# Substitutions in an antibody Fv against a Pseudomonas I78 family peptidase inhibitor

The target is an I78 family peptidase inhibitor from Pseudomonas: MENCIDLTTSVQHLIGTRYVESVKAYILEMTGLMSVIGPNDISTMDIRTDRIYVDVDEAGNISRLRIG

The starting Fv, numbered sequentially along each chain: VH: QVQLQQSGPRLVRPSQTLSLTCAISGDSVSSTLAMWSWIRQSPSRGLEWLGRTYYNSAWQNDYAVSVKSRITVNPDTSRNQFTLQLNSVTPEDTALYYCARALVEGGGPRFSALGYWGQGTLVTVSS VL: QSALTQPASVSGSPGQSITISCTGTSSDIGAYNWVNWYQQHPDKAPKVLLYEVDYRPSGVSSRFSGSKSGNTASLTISGLQAEDQADYHCSSLDGNLLTVFGGGTKLTVL

Computed backbone of the complex, before any changes:
Amino acid sequence: MENCIDLTTSVQHLIGTRYVESVKAYILEMTGLMSVIGPNDISTMDIRTDRIYVDVDEAGNISRLRIG
Amino acid sequence: QVQLQQSGPRLVRPSQTLSLTCAISGDSVSSTLAMWSWIRQSPSRGLEWLGRTYYNSAWQNDYAVSVKSRITVNPDTSRNQFTLQLNSVTPEDTALYYCARALVEGGGPRFSALGYWGQGTLVTVSS
Amino acid sequence: QSALTQPASVSGSPGQSITISCTGTSSDIGAYNWVNWYQQHPDKAPKVLLYEVDYRPSGVSSRFSGSKSGNTASLTISGLQAEDQADYHCSSLDGNLLTVFGGGTKLTVL
Repeated sequence: MENCIDLTTSVQHLIGTRYVESVKAYILEMTGLMSVIGPNDISTMDIRTDRIYVDVDEAGNISRLRIG
Repeated sequence: QVQLQQSGPRLVRPSQTLSLTCAISGDSVSSTLAMWSWIRQSPSRGLEWLGRTYYNSAWQNDYAVSVKSRITVNPDTSRNQFTLQLNSVTPEDTALYYCARALVEGGGPRFSALGYWGQGTLVTVSS
Repeated sequence: QSALTQPASVSGSPGQSITISCTGTSSDIGAYNWVNWYQQHPDKAPKVLLYEVDYRPSGVSSRFSGSKSGNTASLTISGLQAEDQADYHCSSLDGNLLTVFGGGTKLTVL
């Protein structure tokens, strides 16, 4: 059985696109999550299920969206 | 380079408290990038995560359900170490005990992963 | 009984590829990308091999790769070498954000 509970599904199309800070608001709206941590942001030291990280590659393109 | 050096007794009698220490070099126990864990390993149960301590506005603890009533993990900022106390031990607590620190990769912490491990301490619980 | 299910053993010949599975539930592996893999040689501490499904730490060979589908994560070792003979453990955070391990897999290189 395939599991579709991945909270990042609504924004997976962003993978491979260039990261800009304005995309955070889009991610919050589409996922319903409480916060977004961009590649240059500092986060609290904890583990959360309502927070999404945006990782970028060397060219600055979004390479991964992960809950944590 | 982060290094974790374990110490503590290798033989503990049933009903006593098992106490182990993990000394940290190359990092601070109060680092905002770290979570500090204890894990044990036995032939019958494999690897078993026991609990962690970390600093987030205050010292926090999370413990595995199986040991929650008996375990305490404490930081010691003055000696730059953290400790495991496991109360009321039985022979089933005989295991190889490890301390570990959360992985840091890609410029930041990866809290789900245990990136740095101590050398291990075999603790036998018997009369 | 382990929270995550791994095969007890797998084997392969040098140069082949092998895959080790780690099956959890919709509340852990199925929900999040917190699956990690550790390699453990005899009498040594585990060493992180992959983290967060498929990332390799610095210094880990590209022969090691990871994936997941549904509630099952997989570790693939390509170009199998004698030094790959070891125990392999998966871990994940569970639904309460506590760490759980699989039962471990012994890899024998024939």

All structures and binding outcomes here are computed predictions, and none comes from a measurement.

## Heavy Arg110→Ile and light Tyr32→Phe

Heavy Arg110→Ile in CDR-H3 and light Tyr32→Phe in CDR-L1 give a variant that ranks better than the starting design. The start cannot be placed reliably on the target, whereas heavy Ile110 now rests against target Arg66, and light Phe32 against target Thr49 and Ile67.

Removing a positive charge near a target arginine may relieve repulsion, and dropping the tyrosine hydroxyl may suit a largely nonpolar patch, but neither substitution can be credited alone. The variant becomes the parent, the design on which further substitutions are made.

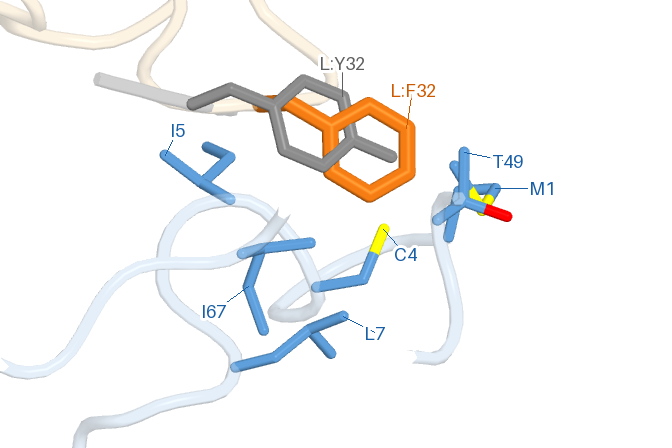
Light Tyr32→Phe, with the old side chain in gray, the new one in orange, and target residues including Cys4, Thr49 and Ile67 in blue. The close-ups each come from a single predicted structure, whose polar contacts are dashed; some don't hold up in repeat predictions, and the text doesn't count them.

## Heavy Ser31→Thr

Heavy Ser31→Thr in CDR-H1 ranks about the same as the parent. Both serine and threonine only graze target Met45, so the added methyl group seems to find little to do. A hydrogen bond from the heavy Glu105 backbone to target Arg64 disappears without evident cost. The parent keeps its serine.

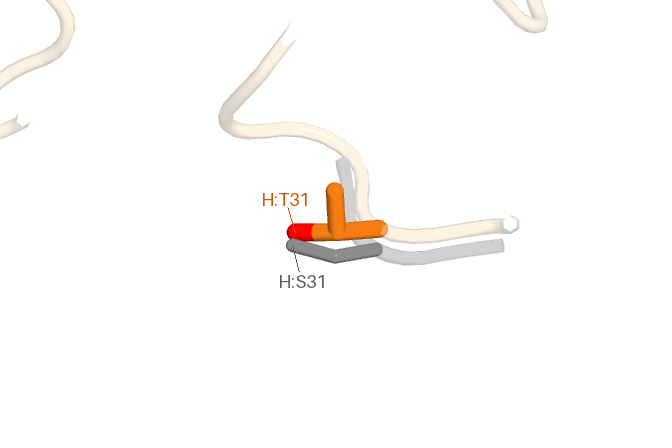
Heavy Ser31→Thr, with no target residue near enough to be drawn.

## Light Trp34→Phe and light Tyr51→Phe

Pairing light Trp34→Phe in CDR-L1 with light Tyr51→Phe in the framework leaves the ranking essentially unchanged. Light Trp34 lies against target Ile47 and Ile67 and hydrogen-bonds to the backbone of the latter. Phenylalanine, lacking the ring NH, simply touches target Ile67 and Gly68.

Light Phe51 stays against target Arg64 but gives up the tyrosine's hydrogen bond to it, and light Phe32 loses contact with target Ile67. The contacts do not explain why these losses are tolerated. Neither substitution is kept.

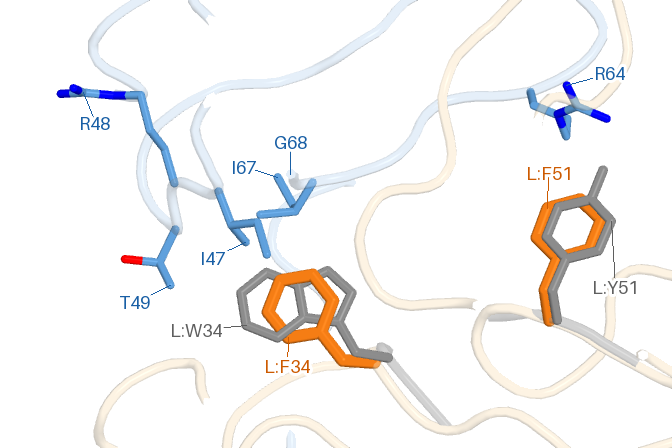
Light Trp34→Phe and Tyr51→Phe, with target residues including Ile47, Arg64, Ile67 and Gly68.

## Heavy Gly106→Asp

With heavy Gly106→Asp in CDR-H3, the variant ranks level with the parent. The glycine makes only marginal contact with target Asp55 and Arg64, while aspartate forms a salt bridge with that arginine. An ion pair must pay for displacing the water around both charges, which may cancel its benefit here. Glycine stays.

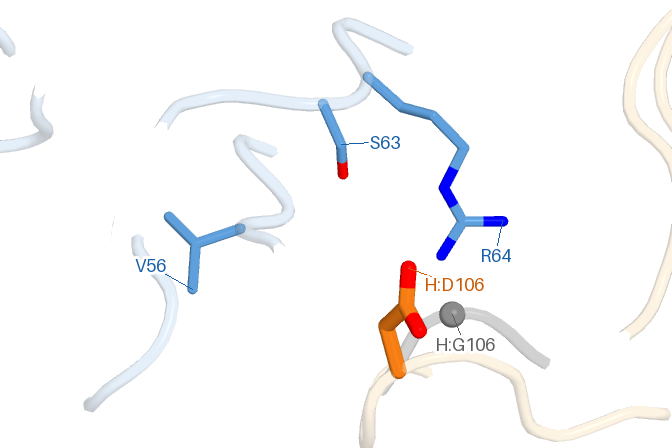
Heavy Gly106→Asp beside target Val56, Ser63 and Arg64.

## Light Trp34→Tyr and light Tyr55→Gln

The variant carrying light Trp34→Tyr and, in CDR-L2, light Tyr55→Gln ranks worse. In the parent, light Trp34 engages target Ile47 and Ile67, including the backbone hydrogen bond, and light Tyr55 leans on target Arg64. The variant has no dependable placement, so its contacts cannot be read.

Since phenylalanine is tolerated at light position 34 in the earlier pair, losing the ring at light position 55 is a plausible cause, though it is not isolated. The parent stands.

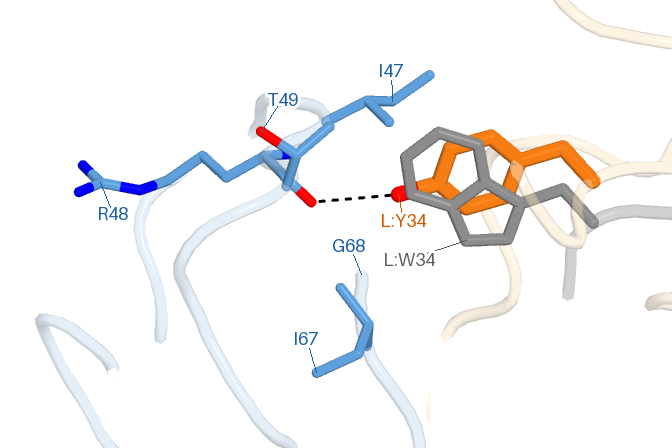
Light Trp34→Tyr, with target Ile47, Arg48, Thr49, Ile67 and Gly68.

## Heavy Gly106→Ala

Heavy Gly106→Ala makes no appreciable difference to the ranking. Where glycine brushes target Asp55 and Arg64, alanine has no persistent contact. The heavy Glu105 backbone again loses its hydrogen bond to target Arg64, suggesting that this bond contributes little. Alanine is not adopted.

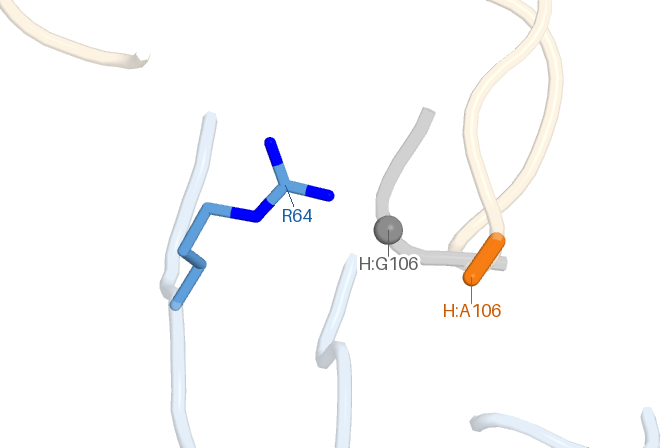
Heavy Gly106→Ala near target Arg64.

## Heavy Arg52→Tyr and heavy Ile110→Val

Together, heavy Arg52→Tyr in CDR-H2 and heavy Ile110→Val rank worse than the parent. Beforehand, heavy Arg52 just reaches target Ile47 and heavy Ile110 sits against target Arg66. Afterwards, the modelled complex is too uncertain to assign contacts.

Valine is a carbon shorter and may cover the target arginine less well, or tyrosine may disturb the antibody surface near target Ile47. The pair cannot separate these possibilities, and both substitutions are dropped.

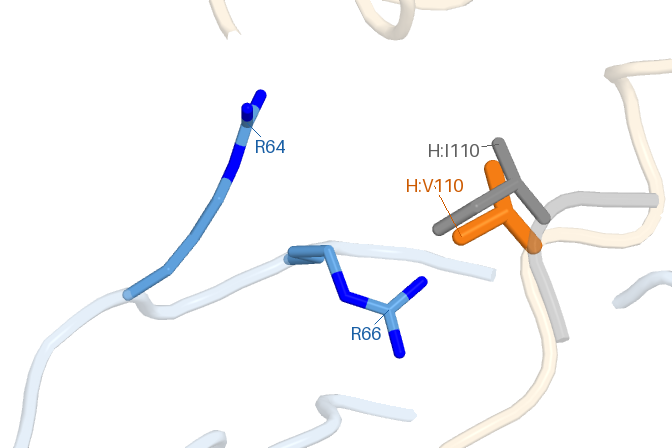
Heavy Ile110→Val, with target Arg64 and Arg66.

## Heavy Pro109→Gly

Heavy Pro109→Gly in CDR-H3 ranks worse. The proline backbone accepts a hydrogen bond from target Arg66, whereas glycine hardly meets that residue. The bond between heavy Glu105 and target Arg64 also goes.

Glycine has the same backbone carbonyl, so the likely difference is conformational: proline's ring restricts the loop, while glycine lets it take many shapes. The parent retains proline.

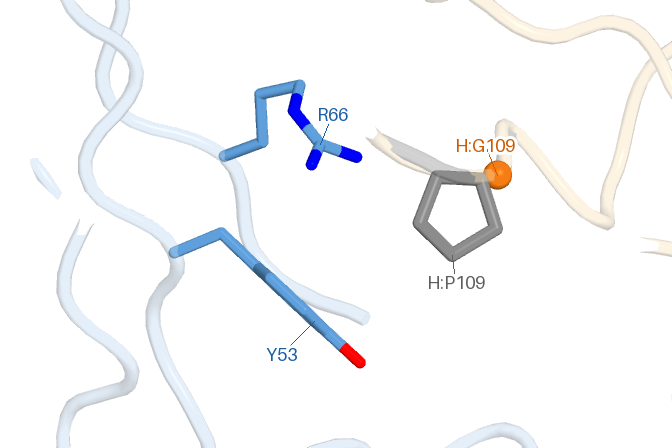
Heavy Pro109→Gly beside target Tyr53 and Arg66.

## Heavy Gly106→Arg

The heavy Gly106→Arg variant ranks on a par with the parent. Arginine trades glycine's faint contacts with target Asp55 and Arg64 for a faint one with target Glu58, and the heavy Glu105 bond to target Arg64 is again absent.

Negative, small nonpolar and positive side chains all fare alike here, suggesting a position on the interface's tolerant rim. The parent is unchanged.

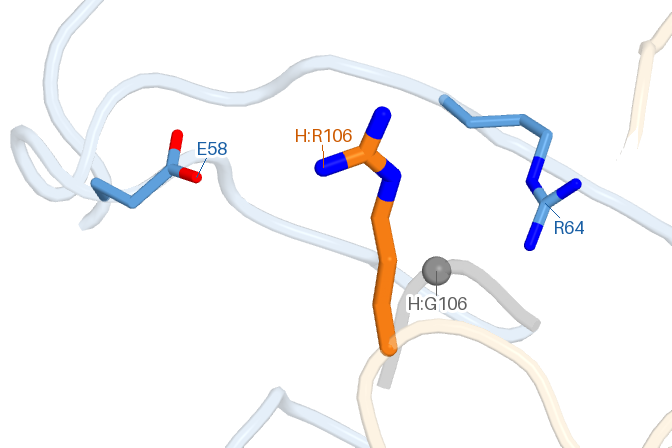
Heavy Gly106→Arg, with target Glu58 and Arg64.

## Heavy Gly108→Gln

Heavy Gly108→Gln, also in CDR-H3, ranks better. Glycine merely skims target Arg66, but glutamine hydrogen-bonds to the backbone of target Asp41 and lies along target Tyr53. Its length and terminal amide probably let it reach surface that glycine cannot.

The gain comes despite loss of the heavy Glu105 bond to target Arg64. This variant is the new parent.

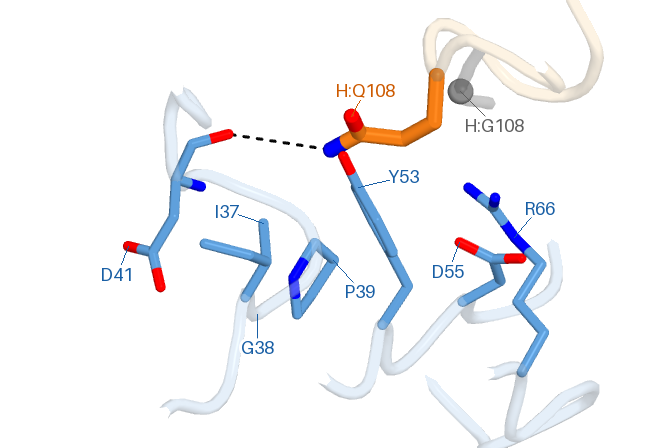
Heavy Gly108→Gln among target residues including Gly38, Asp41, Tyr53 and Arg66.

## Heavy Arg52→Val

On its own, heavy Arg52→Val ranks worse. The arginine only grazes target Ile47 and valine makes no lasting contact, so the larger changes lie elsewhere. Heavy Met35 and light Leu97 both come away from target Ile47, and heavy Gln108 loses its bond to target Asp41, although light Trp34 gains contact with target Gly68.

Heavy Arg52 may therefore act by positioning the residues around target Ile47. It stays in the parent.

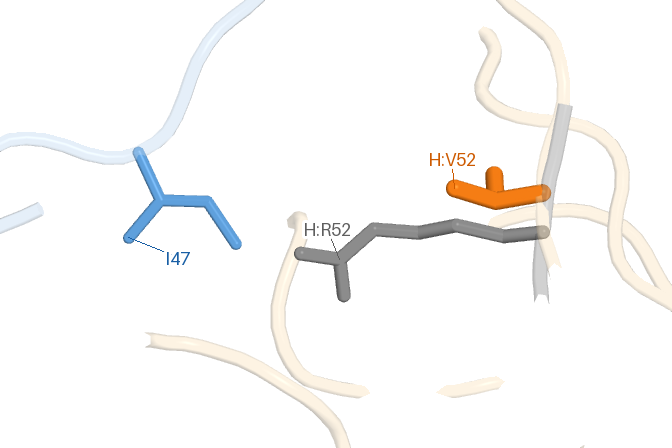
Heavy Arg52→Val near target Ile47.

## Heavy Arg52→Gln and light Tyr55→Trp

Combining heavy Arg52→Gln with light Tyr55→Trp yields a worse ranking. Tryptophan keeps the tyrosine's contact with target Arg64 and extends to target Ser63, while light Asp54 gains a salt bridge to that arginine. Glutamine, however, loses the slight contact with target Ile47, and heavy Met35 and light Leu97 again let go of that residue.

The resemblance to the valine variant points to heavy position 52, without clearing the tryptophan. Neither is carried forward.

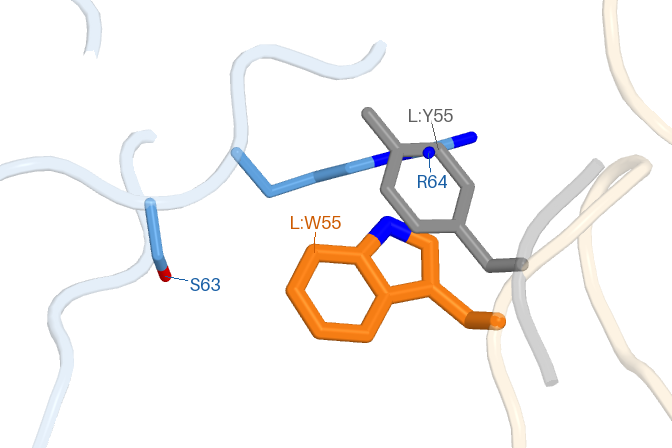
Light Tyr55→Trp beside target Ser63 and Arg64.

## Heavy Phe111→Pro and light Phe32→Leu

Heavy Phe111→Pro in CDR-H3, made with light Phe32→Leu, ranks worse. Heavy Phe111 spans target Met45, Asp46 and Ile47, of which proline reaches only the last. Light Leu32 retains target Leu7 and Thr49 but misses Ile67. Heavy Asn56 also loses a hydrogen bond to the target Met45 backbone, though heavy Pro109 gains contact with that methionine.

Both substitutions replace a broad ring with a smaller side chain, so reduced coverage at either site could be responsible. Both phenylalanines remain.

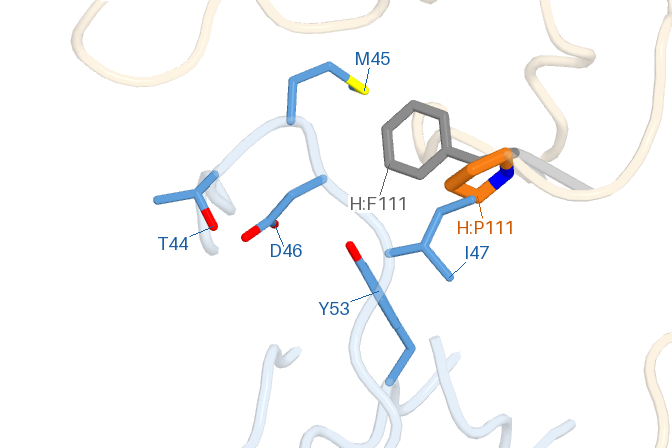
Heavy Phe111→Pro, with target Thr44, Met45, Asp46, Ile47 and Tyr53.

## Heavy Tyr54→Val and light Tyr55→Phe

With heavy Tyr54→Val in CDR-H2 and light Tyr55→Phe, the variant ranks far better. Each position keeps its partner: target Met45 for heavy Val54, and target Arg64 for light Phe55. Around them, heavy Pro109 gains contact with target Met45, light Asp54 forms a salt bridge with target Arg64, and heavy Met35 loses target Met45 and Asp46.

Trimming the tyrosines may let the surfaces settle together more comfortably, but the contacts explain neither the size of the gain nor which substitution supplies it. Both pass into the new parent.

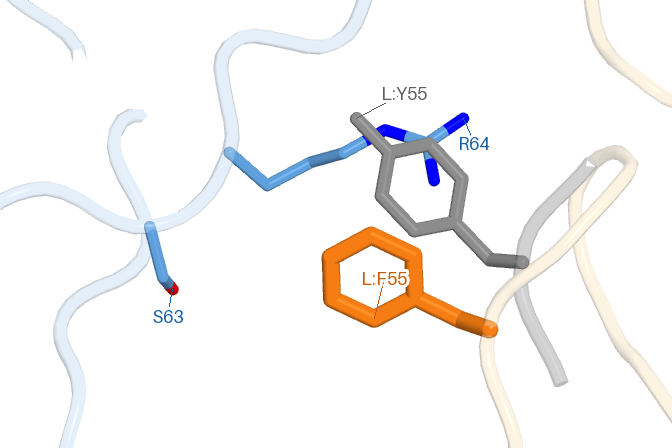
Light Tyr55→Phe, with target Ser63 and Arg64.

## Light Leu97→Val

Light Leu97→Val in CDR-L3 ranks worse than the parent. Both side chains contact target Ile47. Elsewhere, heavy Pro109 parts from target Met45, light Trp34 no longer presses against target Ile67, and the light Glu52 backbone loses a hydrogen bond to target Arg64, while light Tyr51 gains one.

The shorter valine may hold its contact only by shifting the wider interface. Leucine is retained.

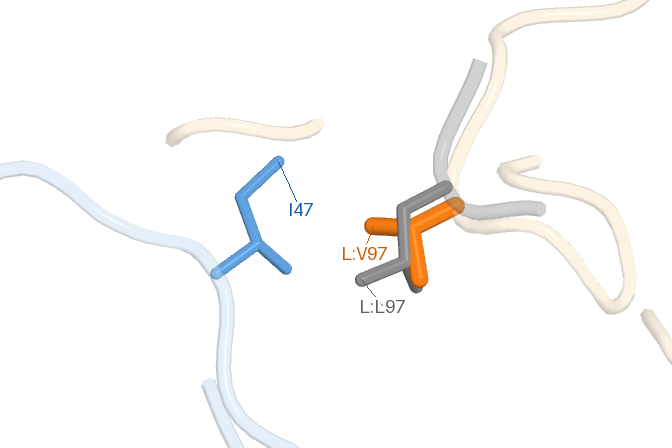
Light Leu97→Val beside target Ile47.

## Heavy Ala102→Val

Heavy Ala102→Val in CDR-H3 ranks better. Neither residue touches the target consistently, yet heavy Met35 regains target Met45 and Asp46, and heavy Phe111 reaches target Gly68. A salt bridge between light Glu52 and target Arg66 is lost.

The effect appears indirect, perhaps because valine fills space at the base of the loop and supports the contacting residues. The substitution is kept.

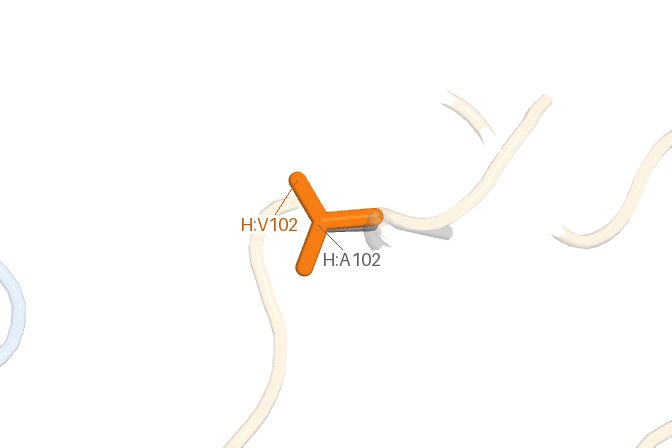
Heavy Ala102→Val, with no target residue close enough to appear.

## The final design

The heavy Ala102→Val variant is the best overall, ranking far better than the start and having a confidently predicted interface. It carries heavy Tyr54→Val, Ala102→Val, Gly108→Gln and Arg110→Ile, with light Tyr32→Phe and Tyr55→Phe.

Its sequence: VH: QVQLQQSGPRLVRPSQTLSLTCAISGDSVSSTLAMWSWIRQSPSRGLEWLGRTVYNSAWQNDYAVSVKSRITVNPDTSRNQFTLQLNSVTPEDTALYYCARVLVEGGQPIFSALGYWGQGTLVTVSS VL: QSALTQPASVSGSPGQSITISCTGTSSDIGAFNWVNWYQQHPDKAPKVLLYEVDFRPSGVSSRFSGSKSGNTASLTISGLQAEDQADYHCSSLDGNLLTVFGGGTKLTVL

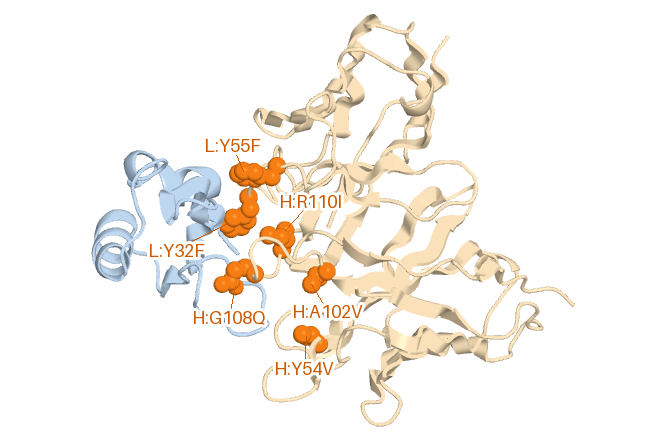
The whole final complex, with the target in pale blue, the binder in pale orange, and side chains that differ from the start as orange spheres.

## What this target wants from a binder

The predictions favor nonpolar coverage of the target loop from Met45 to Ile47. Heavy Phe111 and Met35 span it, heavy Val54 and Pro109 meet target Met45, and light Trp34, Leu93 and Leu97 gather around target Ile47. Aromatic rings at light positions 32 and 34 also cover target Ile67.

At target Arg64 and Arg66, the favored design lays hydrophobic side chains, light Phe55 and heavy Ile110, against the arginines, with light Glu52 supplying a countercharge to the former. Other polar groups engage the target backbone: heavy Gln108 at target Gly38 and Asp41, heavy Asn56 at target Met45, and light Trp34 at target Ile67. The predictions also favor arginine at heavy position 52, valine at 102 and proline at 109, probably for the shape they give the binding surface.

The substitutions to avoid are those that replace heavy Arg52, put glycine at heavy position 109 or shorten light Leu97. Shrinking heavy Ile110, heavy Phe111 or light Phe32, or removing the ring at light position 55, also looks unfavorable, though only paired substitutions support this. The changes tried at heavy positions 31 and 106 bring no predicted gain in binding, even when one adds a salt bridge.